# Mutating a nanobody against an Actinomycetota nitroreductase

Our target was a nitroreductase from Actinomycetota: MANSAPSGANSWNAGVIREFRANGGRVGGALADATIILLHQIGARSGIERITPVGCFPQGDGRFAIIASNGGSPRHPDWYYNLKAHPRITIELGTETFTVVAEEVDDDARAELLSKAIAERPEIAGFQARVTRKIPILMLTRQD

The starting nanobody, numbered sequentially along its chain, was: QWQLVESGGGLVQAGGSLRLSCTASGFTRSPQFMGWYRQTAGNEREWVALIDDDGKRFYADSVKGRFTISRDNAKNTVYLQMNSLKPEDTAVYYCTAIIAFGGPLSAKYWGQGTPVTVSS

Backbone model:
């Protein structure tokens, strides 16, 4: 019987969260090139807090772009819907924990941000090619 | 346990061709993407080409029309055919494998690198 891969993405995420918190927001190895945040999102239906590690693209001035590629899945990730329903959330970045507000960017900003992101992570182009949905981008803006 | 083994680098005159290969083994989950980055001295690694598990190919603008990525599923090997080489193609070329574990992050794995020098 094949070991259940981290398709239990939950168990892989748990390991990332532990390393993130133990190492000042750094996660090594296969994730060493990523800027990682921990999203403390509120479930759109359940109201239950969920914490998900997400790669982000810092834009300066307290702004961080996150891309809802969901590994090329035909559906947006749960955190997209959760942030649309509850856009004021807490994130962890490095050793800081602070409040952000999430806003979906318009089509022009999306195209520009996506182009920059693909230059860093070309698999995003592959994820977009696998789906008919426009992959959304949310801008997280620091509050305080 | 995982390995990415690159070969095919070397010295070539401008206008010439090289074929790089990279064999993947020991991954507990097959990479959704394999491909190539390159790095010149003093610079960040830059993406060159990517091929997904369905065979769809993606290229950086600087190499479109000159480079072709392909894969041989029976050998777990990806190739980069580099034609019409220019001195600015001189770099260390790194094989990469990318696994999206169904989550929002992609794990990226690197080979050892194979040097390519294009003389003018």
């Amino acid at each position: 019987m094949a070991n259940s891969a981290p398709s239990g993405a939950n168990s892989w995420n748990a390991g990332v969260i532990r390393e993130f918190r133990a190492n000042g927001g750094r996660v090594g190895g296969a994730l060493a090139d990523a800027t990682i945040i921990l999203l403390h999102q509120i479930g759109a239906r359940s109201g239950i807090e969920r914490i998900t590690p997400v790669g982000c693209f810092p834009q300066g001035d307290g702004r961080f772009a996150i891309i809802a590629s969901n590994g090329g899945s035909p559906r947006h990730p749960d955190w997209y819907y959760n942030l649309k329903a509850h856009p004021r959330i807490t994130i962890e970045l490095g050793t800081e924990t602070f409040t952000v507000v999430a806003e979906e960017v318009d089509d022009d900003a999306r195209a520009e941000l996506l182009s920059k992101a693909i230059a860093e992570r070309p698999e995003i182009a592959g994820f977009q090619a696998r789906v008919t949905r426009k992959i959304p981008i949310l801008m997280l803006t620091r509050q305080d | 346990q995982w390995q990415l083994v690159e070969s095919g680098g070397g010295l070539v005159q401008a206008g010439g061709s090289l074929r790089l290969s990279c064999t993947a083994s020991g991954f507990t989950r097959s990479p959704q993407f394999m491909g190539w980055y390159r790095q010149t001295a003093g610079n960040e690694r830059e993406w060159v080409a990517l091929i997904d598990d369905d065979g769809k190919r993606f290229y950086a603008d600087s190499v479109k029309g000159r480079f072709t990525i392909s894969r041989d599923n029976a050998k777990n090997t990806v190739y980069l055919q580099m034609n019409s080489l220019k001195p600015e193609d001189t770099a260390v070329y790194y094989c990469t494998a990318i696994i999206a574990f169904g989550g929002p992050l992609s794990a990226k794995y690197w080979g050892q690198g194979t040097p390519v020098t294009v003389s003018s």

Every structure and every effect of a mutation was computed rather than measured.

## A100V/F101P/S106P

A100V/F101P/S106P, within the binder's CDR3 loop, had a roughly neutral influence on predicted binding. Val100 added the target's Gly71 to an existing Phe127 contact, and Pro101 stayed against target Trp12. Pro106 exchanged serine's backbone hydrogen bond to target Arg121 and contact with Glu123 for Phe127. Gains and losses may have cancelled. The starting design remained the reference, our best so far.

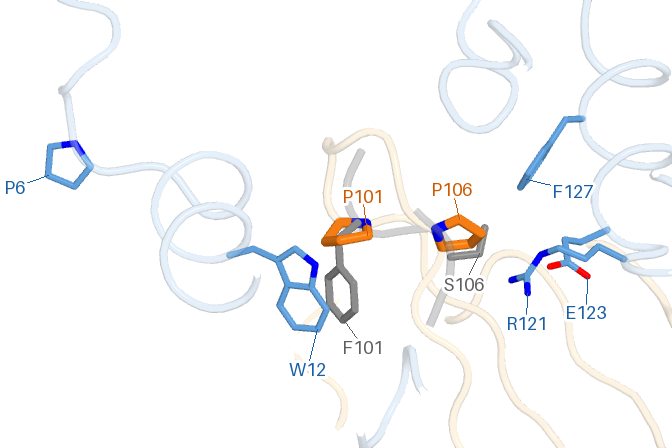
S106P and F101P near target Trp12, Arg121, Glu123 and Phe127, with old side chains gray, new ones orange and target residues blue. Here and below, any dashes link polar atoms that lie close in one sampled model; the text counts only contacts that most of the models share.

## K56R

In silico, the K56R variant's affinity improved over the reference. In CDR2, arginine kept lysine's contact with target Ala129 but approached the like-charged Arg130. Meanwhile, binder Asp54 gained a salt bridge to Arg130, which may have outweighed the repulsion. K56R was carried forward.

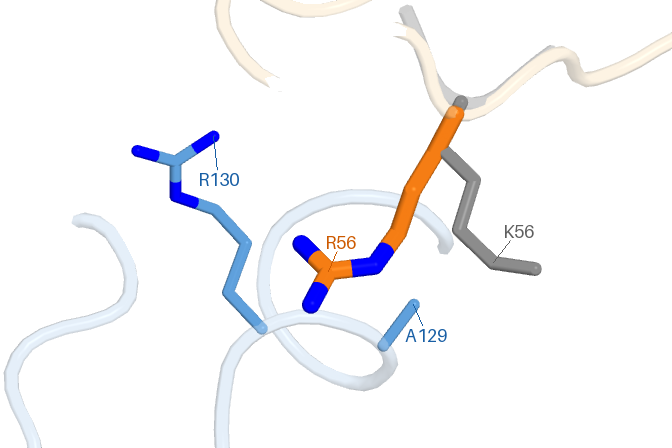
K56R beside target Ala129 and Arg130.

## G102D

Introduced into CDR3, G102D was a predicted setback for binding. Glycine had no steady partner, whereas aspartate reached target Trp79. However, binder Tyr37 and Leu50 both lost target Pro122, suggesting that accommodating the aspartate disturbed the fit elsewhere.

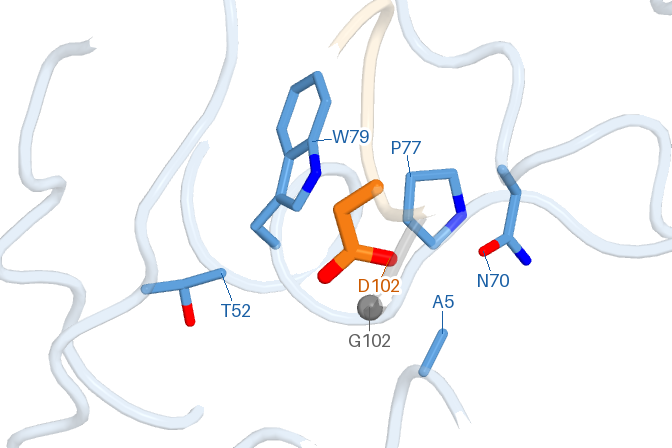
G102D near target Asn70, Pro77 and Trp79, with the old binder laid onto the new pose.

## G102S/G103P/P104D

G102S/G103P/P104D within CDR3 strongly favored predicted binding. Ser102 only grazed target Trp12 and Asn13, while Pro103 kept a backbone hydrogen bond with target Gly71 and added contact with Asn70. Asp104 stayed against target Val54 and gained hydrogen bonds to Trp79 and, backbone to backbone, Gly55.

Binder Ser106 also recovered its backbone bond to target Arg121, although binder Tyr37 and Ala100 lost contacts. Moving the proline plausibly stiffened the loop while freeing a backbone NH at 104 for bonding, but no mutation was isolated. This variant became the reference.

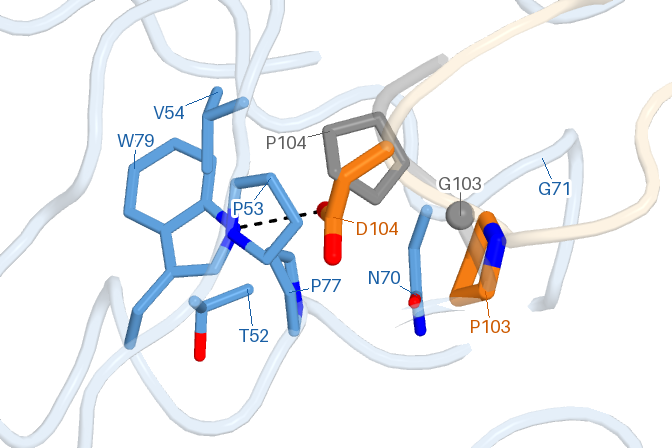
P104D and G103P among target Val54, Asn70, Gly71 and Trp79.

## F58W/L105Y/S106E

The F58W/L105Y/S106E variant's computed affinity fell far below the reference. Trp58 kept phenylalanine's partners. Tyr105 left target Ile36 and reached Trp12, Asn13, Val16 and Pro53. Glu106 formed a salt bridge with target Arg121 but sat near the negative Glu123. Binder Lys108 gained a salt bridge to Glu123, while Pro103 lost its bond to target Gly71. Added bulk and charge may have displaced the loop.

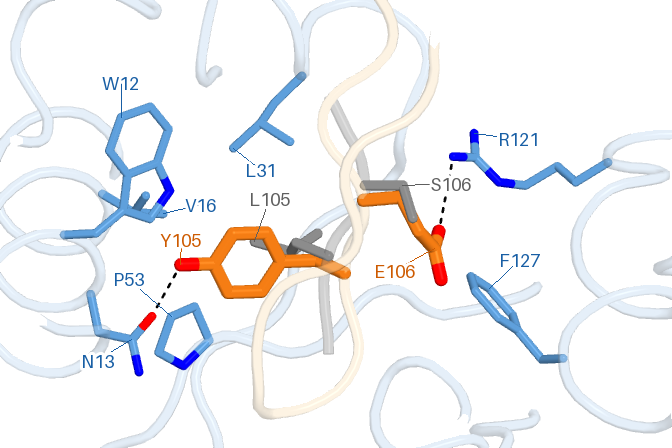
L105Y and S106E with target Trp12, Asn13, Leu31 and Arg121.

## A100V/F101P

Introduced together, A100V/F101P was a predicted improvement for binding. Valine settled against target Phe127, which alanine had only brushed, and proline preserved the Trp12 contact. Binder Ser106 gained a hydrogen bond to target Glu123, although Leu105 lost target Leu31.

The pair joined the reference. Its earlier neutral showing might reflect a cost of S106P, but the surrounding loop had also changed since then.

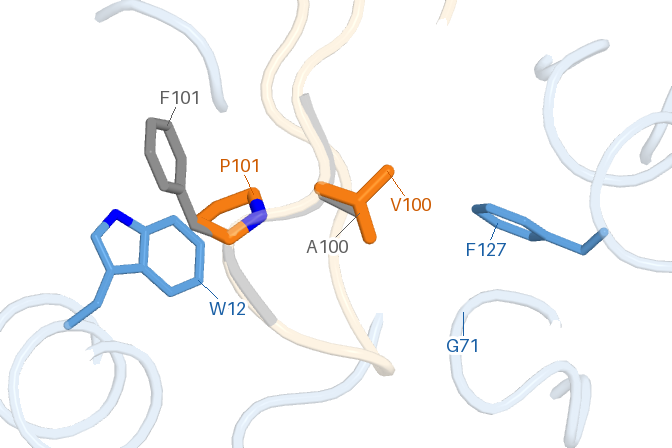
F101P and A100V with target Trp12, Gly71 and Phe127.

## L105T/S106K

L105T/S106K within CDR3 strongly disfavored modelled binding. Leucine had nestled among target Trp12, Ile36, Pro53 and Val54; threonine retained Pro53 and hydrogen-bonded to Trp12. Lys106 traded serine's bonds to target Arg121 and Glu123 for contact with Phe127. Lost hydrophobic burial, lost hydrogen bonds or both probably outweighed the contacts gained elsewhere.

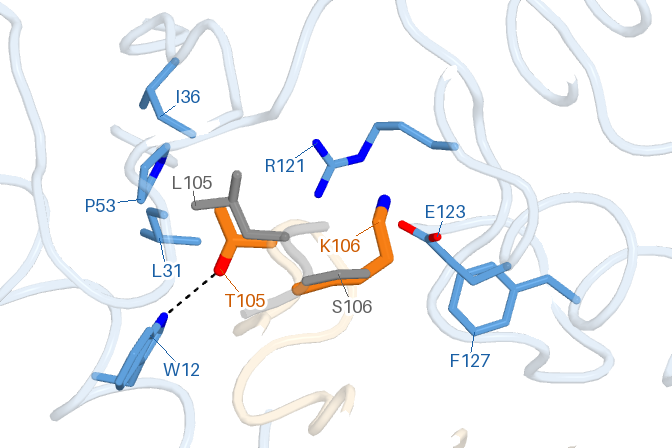
L105T and S106K with target Trp12, Ile36, Pro53, Arg121 and Glu123.

## I98R/P103L/L105V

In silico, the I98R/P103L/L105V variant's affinity declined sharply. Arg98 still touched target Glu123, without forming a salt bridge, and Leu103 added target Ala5 and Pro6. The shorter Val105 gained target Leu31 but lost Trp12 and Ile36, while binder Phe58, Val100 and Ser106 also shed contacts. An underfilled hydrophobic patch was one possible cause.

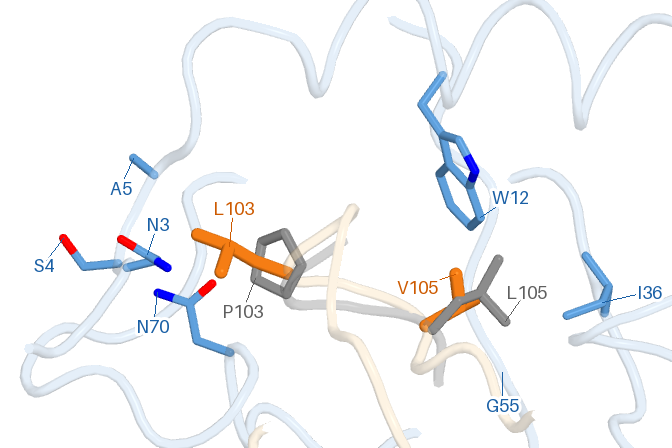
L105V and P103L with target Ala5, Trp12, Ile36 and Asn70.

## D104L

On its own, D104L was a setback for predicted binding. Leucine merely skimmed the target's surface, giving up aspartate's close contact with Val54 and its bonds to Gly55 and Trp79. Binder Ser106 also lost its bond to target Arg121. This site apparently valued hydrogen bonding over hydrophobicity.

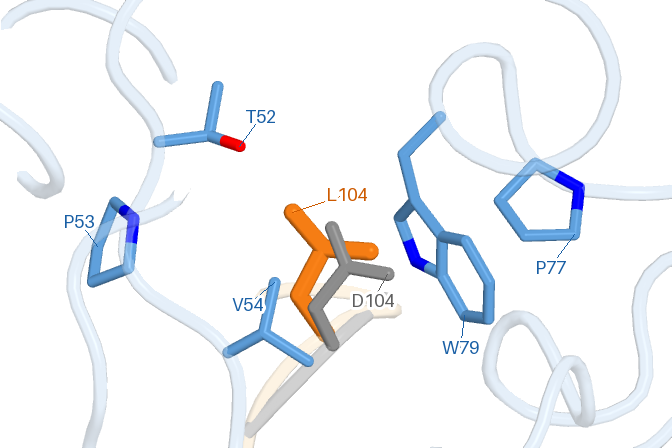
D104L beside target Thr52, Val54, Pro77 and Trp79.

## R29L/P101I

R29L/P101I, spanning CDR1 and CDR3, was predicted to disfavor binding strongly. Arg29 had lacked a steady partner, and leucine scarcely reached target Pro6. Ile101 kept target Trp12 and added Leu31, but binder Leu105 and Ser106 lost target Val54 and Glu123, respectively. Removing proline may have loosened the loop, though a cost from R29L could not be excluded.

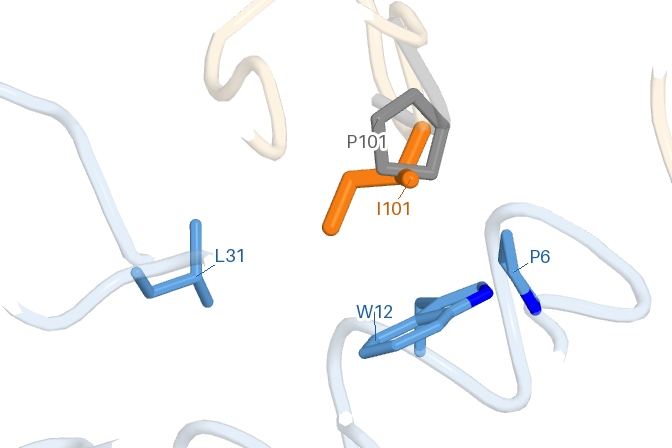
P101I with target Pro6, Trp12 and Leu31.

## D52T

The D52T variant's computed affinity was about on par with the reference. Threonine gave up a CDR2 salt bridge to target Arg130. Perhaps in compensation, binder Arg56 escaped that residue's like charge and hydrogen-bonded to the backbone of target Ala129. The reference kept Asp52.

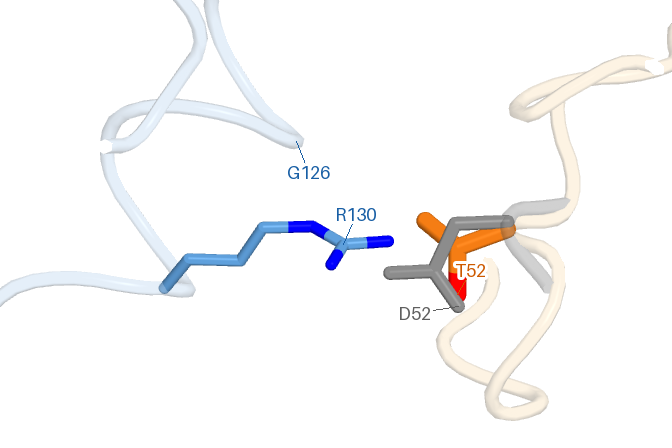
D52T beside target Gly126 and Arg130.

## S102T

Introduced into CDR3, S102T was an essentially neutral change for predicted binding. Both side chains rested against target Trp12, so the extra methyl group seemed to add little. Serine stayed.

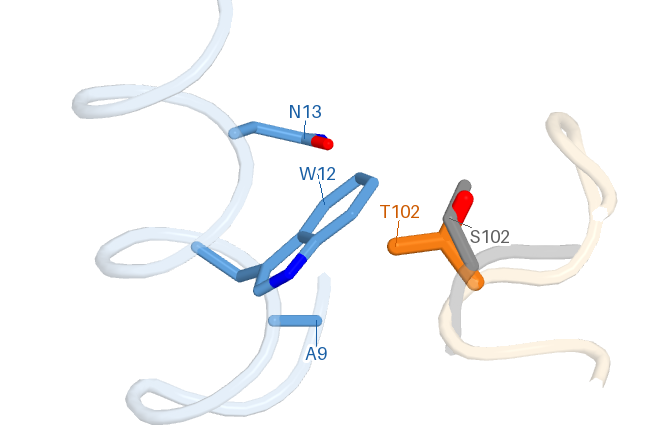
S102T with target Ala9, Trp12 and Asn13.

## L50Y

L50Y within CDR2 disfavored modelled binding. Tyrosine met the same target residues as leucine, Pro122 and Glu123, but binder Ser106 lost its hold on target Arg121 and Glu123. Despite new hydrogen bonds from binder Gln32 and Ser102, the larger ring may have unsettled this neighborhood.

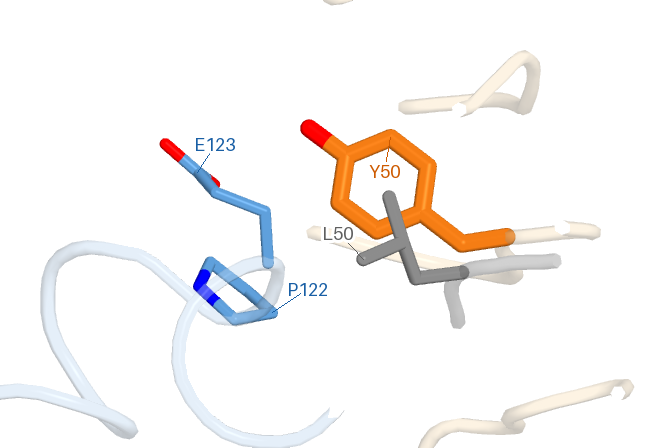
L50Y beside target Pro122 and Glu123.

## P101I/S106T/K108R

In silico, the P101I/S106T/K108R variant's affinity declined relative to the reference. Ile101 added target Leu31, and Thr106 still bonded to target Arg121 and Glu123. Arg108 kept a backbone bond with target Ala30, adding a salt bridge to Asp33 and a hydrogen bond to Glu120's backbone. These contacts did not explain the decline.

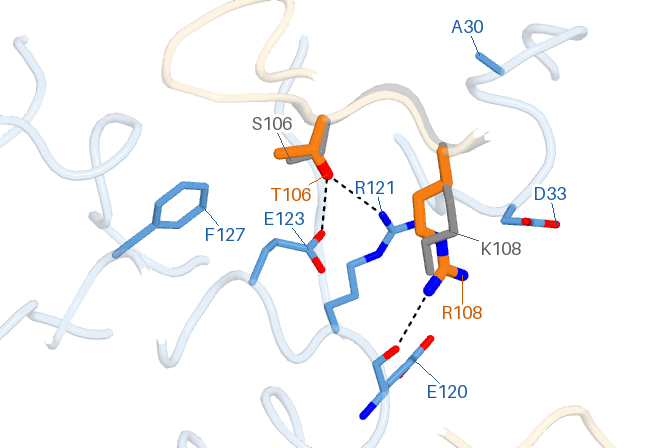
S106T and K108R with target Ala30, Asp33, Glu120, Arg121 and Glu123.

## R56K/I98V/P103L

Together, R56K/I98V/P103L amounted to a predicted setback for binding. Lys56 touched target Ala129 and avoided Arg130's like charge, while Val98 and Leu103 kept their predecessors' partners. Binder Lys108 gained a salt bridge, but Asp104 and Ser106 lost hydrogen bonds to target Gly55 and Glu123, respectively. Those losses, or undoing K56R, could have contributed.

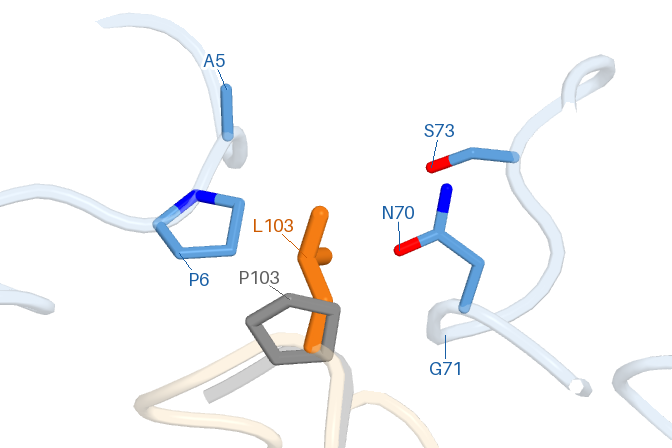
P103L near target Pro6, Asn70 and Gly71.

## D104W/S106P/K108R

D104W/S106P/K108R within CDR3 disfavored computed binding. Trp104 spread across more of the target, keeping the Gly55 backbone bond and hydrogen-bonding to Asn70 instead of Trp79. Arg108 again paired with target Asp33. Pro106, lacking both a hydroxyl and a backbone NH, lost the bonds to target Arg121 and Glu123. Broader contact apparently failed to compensate.

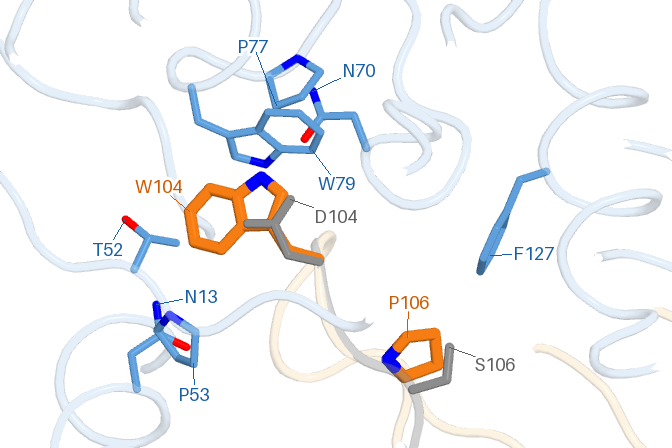
D104W and S106P with target Thr52, Asn70, Trp79 and Phe127.

## F33N/F58Q

The F33N/F58Q variant's predicted affinity dropped far below the reference. In CDR1, Phe33 had covered target Glu123, Gly126 and Phe127, a surface asparagine hardly reached. In CDR2, Gln58 kept target Ala125 and bonded to Pro122's backbone, but lost Gly126 and Ala129. Binder Ser106 also lost target Glu123. The polar replacements probably covered this helix less well than flat aromatic rings.

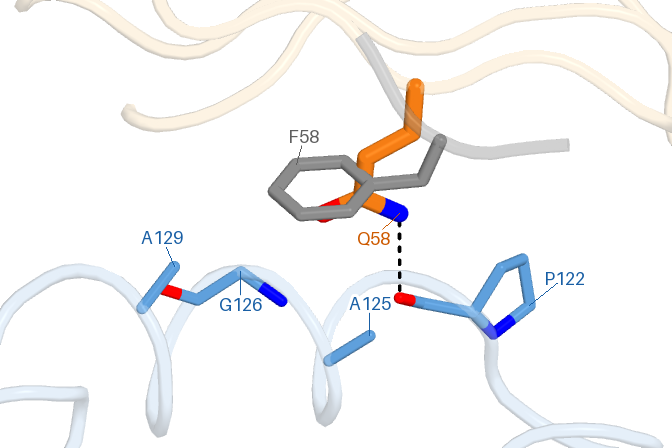
F58Q with target Pro122, Ala125, Gly126 and Ala129.

## The resulting design and the target's preferences

The best design overall carried K56R/A100V/F101P/G102S/G103P/P104D and was predicted to bind far better than the start, with a confidently modelled interface.

Its sequence was: QWQLVESGGGLVQAGGSLRLSCTASGFTRSPQFMGWYRQTAGNEREWVALIDDDGRRFYADSVKGRFTISRDNAKNTVYLQMNSLKPEDTAVYYCTAIIVPSPDLSAKYWGQGTPVTVSS

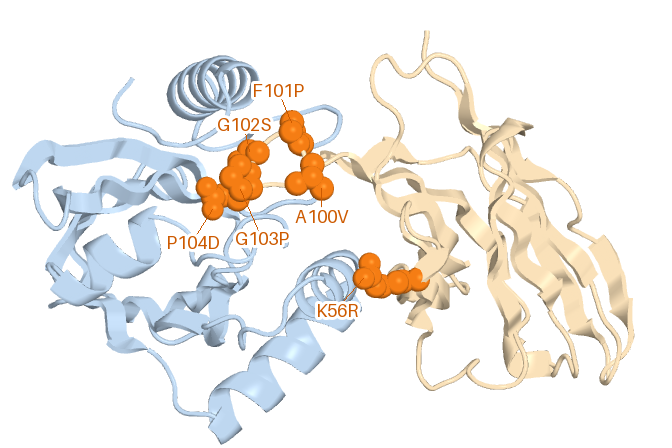
The whole final complex, with the target pale blue, the binder pale orange and side chains that differ from the start as orange spheres.

So what did the predictions favor? Along the target's helix from Pro122 to Arg130, they favored hydrophobic cover from the binder: aromatic Phe33 and Phe58, tested for polar replacement only as a pair, and leucine rather than tyrosine at 50. Binder aspartates met target Arg130, although Asp52 was replaceable by threonine, and arginine outperformed lysine at 56.

In CDR3, they favored Val100 with Pro101, serine or threonine at 102, and Pro103 with Asp104, whose backbones bonded to target Gly71 and Gly55. Leucine at 105 appeared to suit the target's hydrophobic patch around Trp12 and Ile36, and a small hydrogen-bonding serine at 106 its Arg121 and Glu123. Every variant replacing Leu105 fared far worse, though each carried other mutations.

The predictions argued against leucine at 104, against aspartate at 102 in the original loop, and against trusting extra bulk or salt bridges when they came at the expense of the loop's existing hydrogen bonds.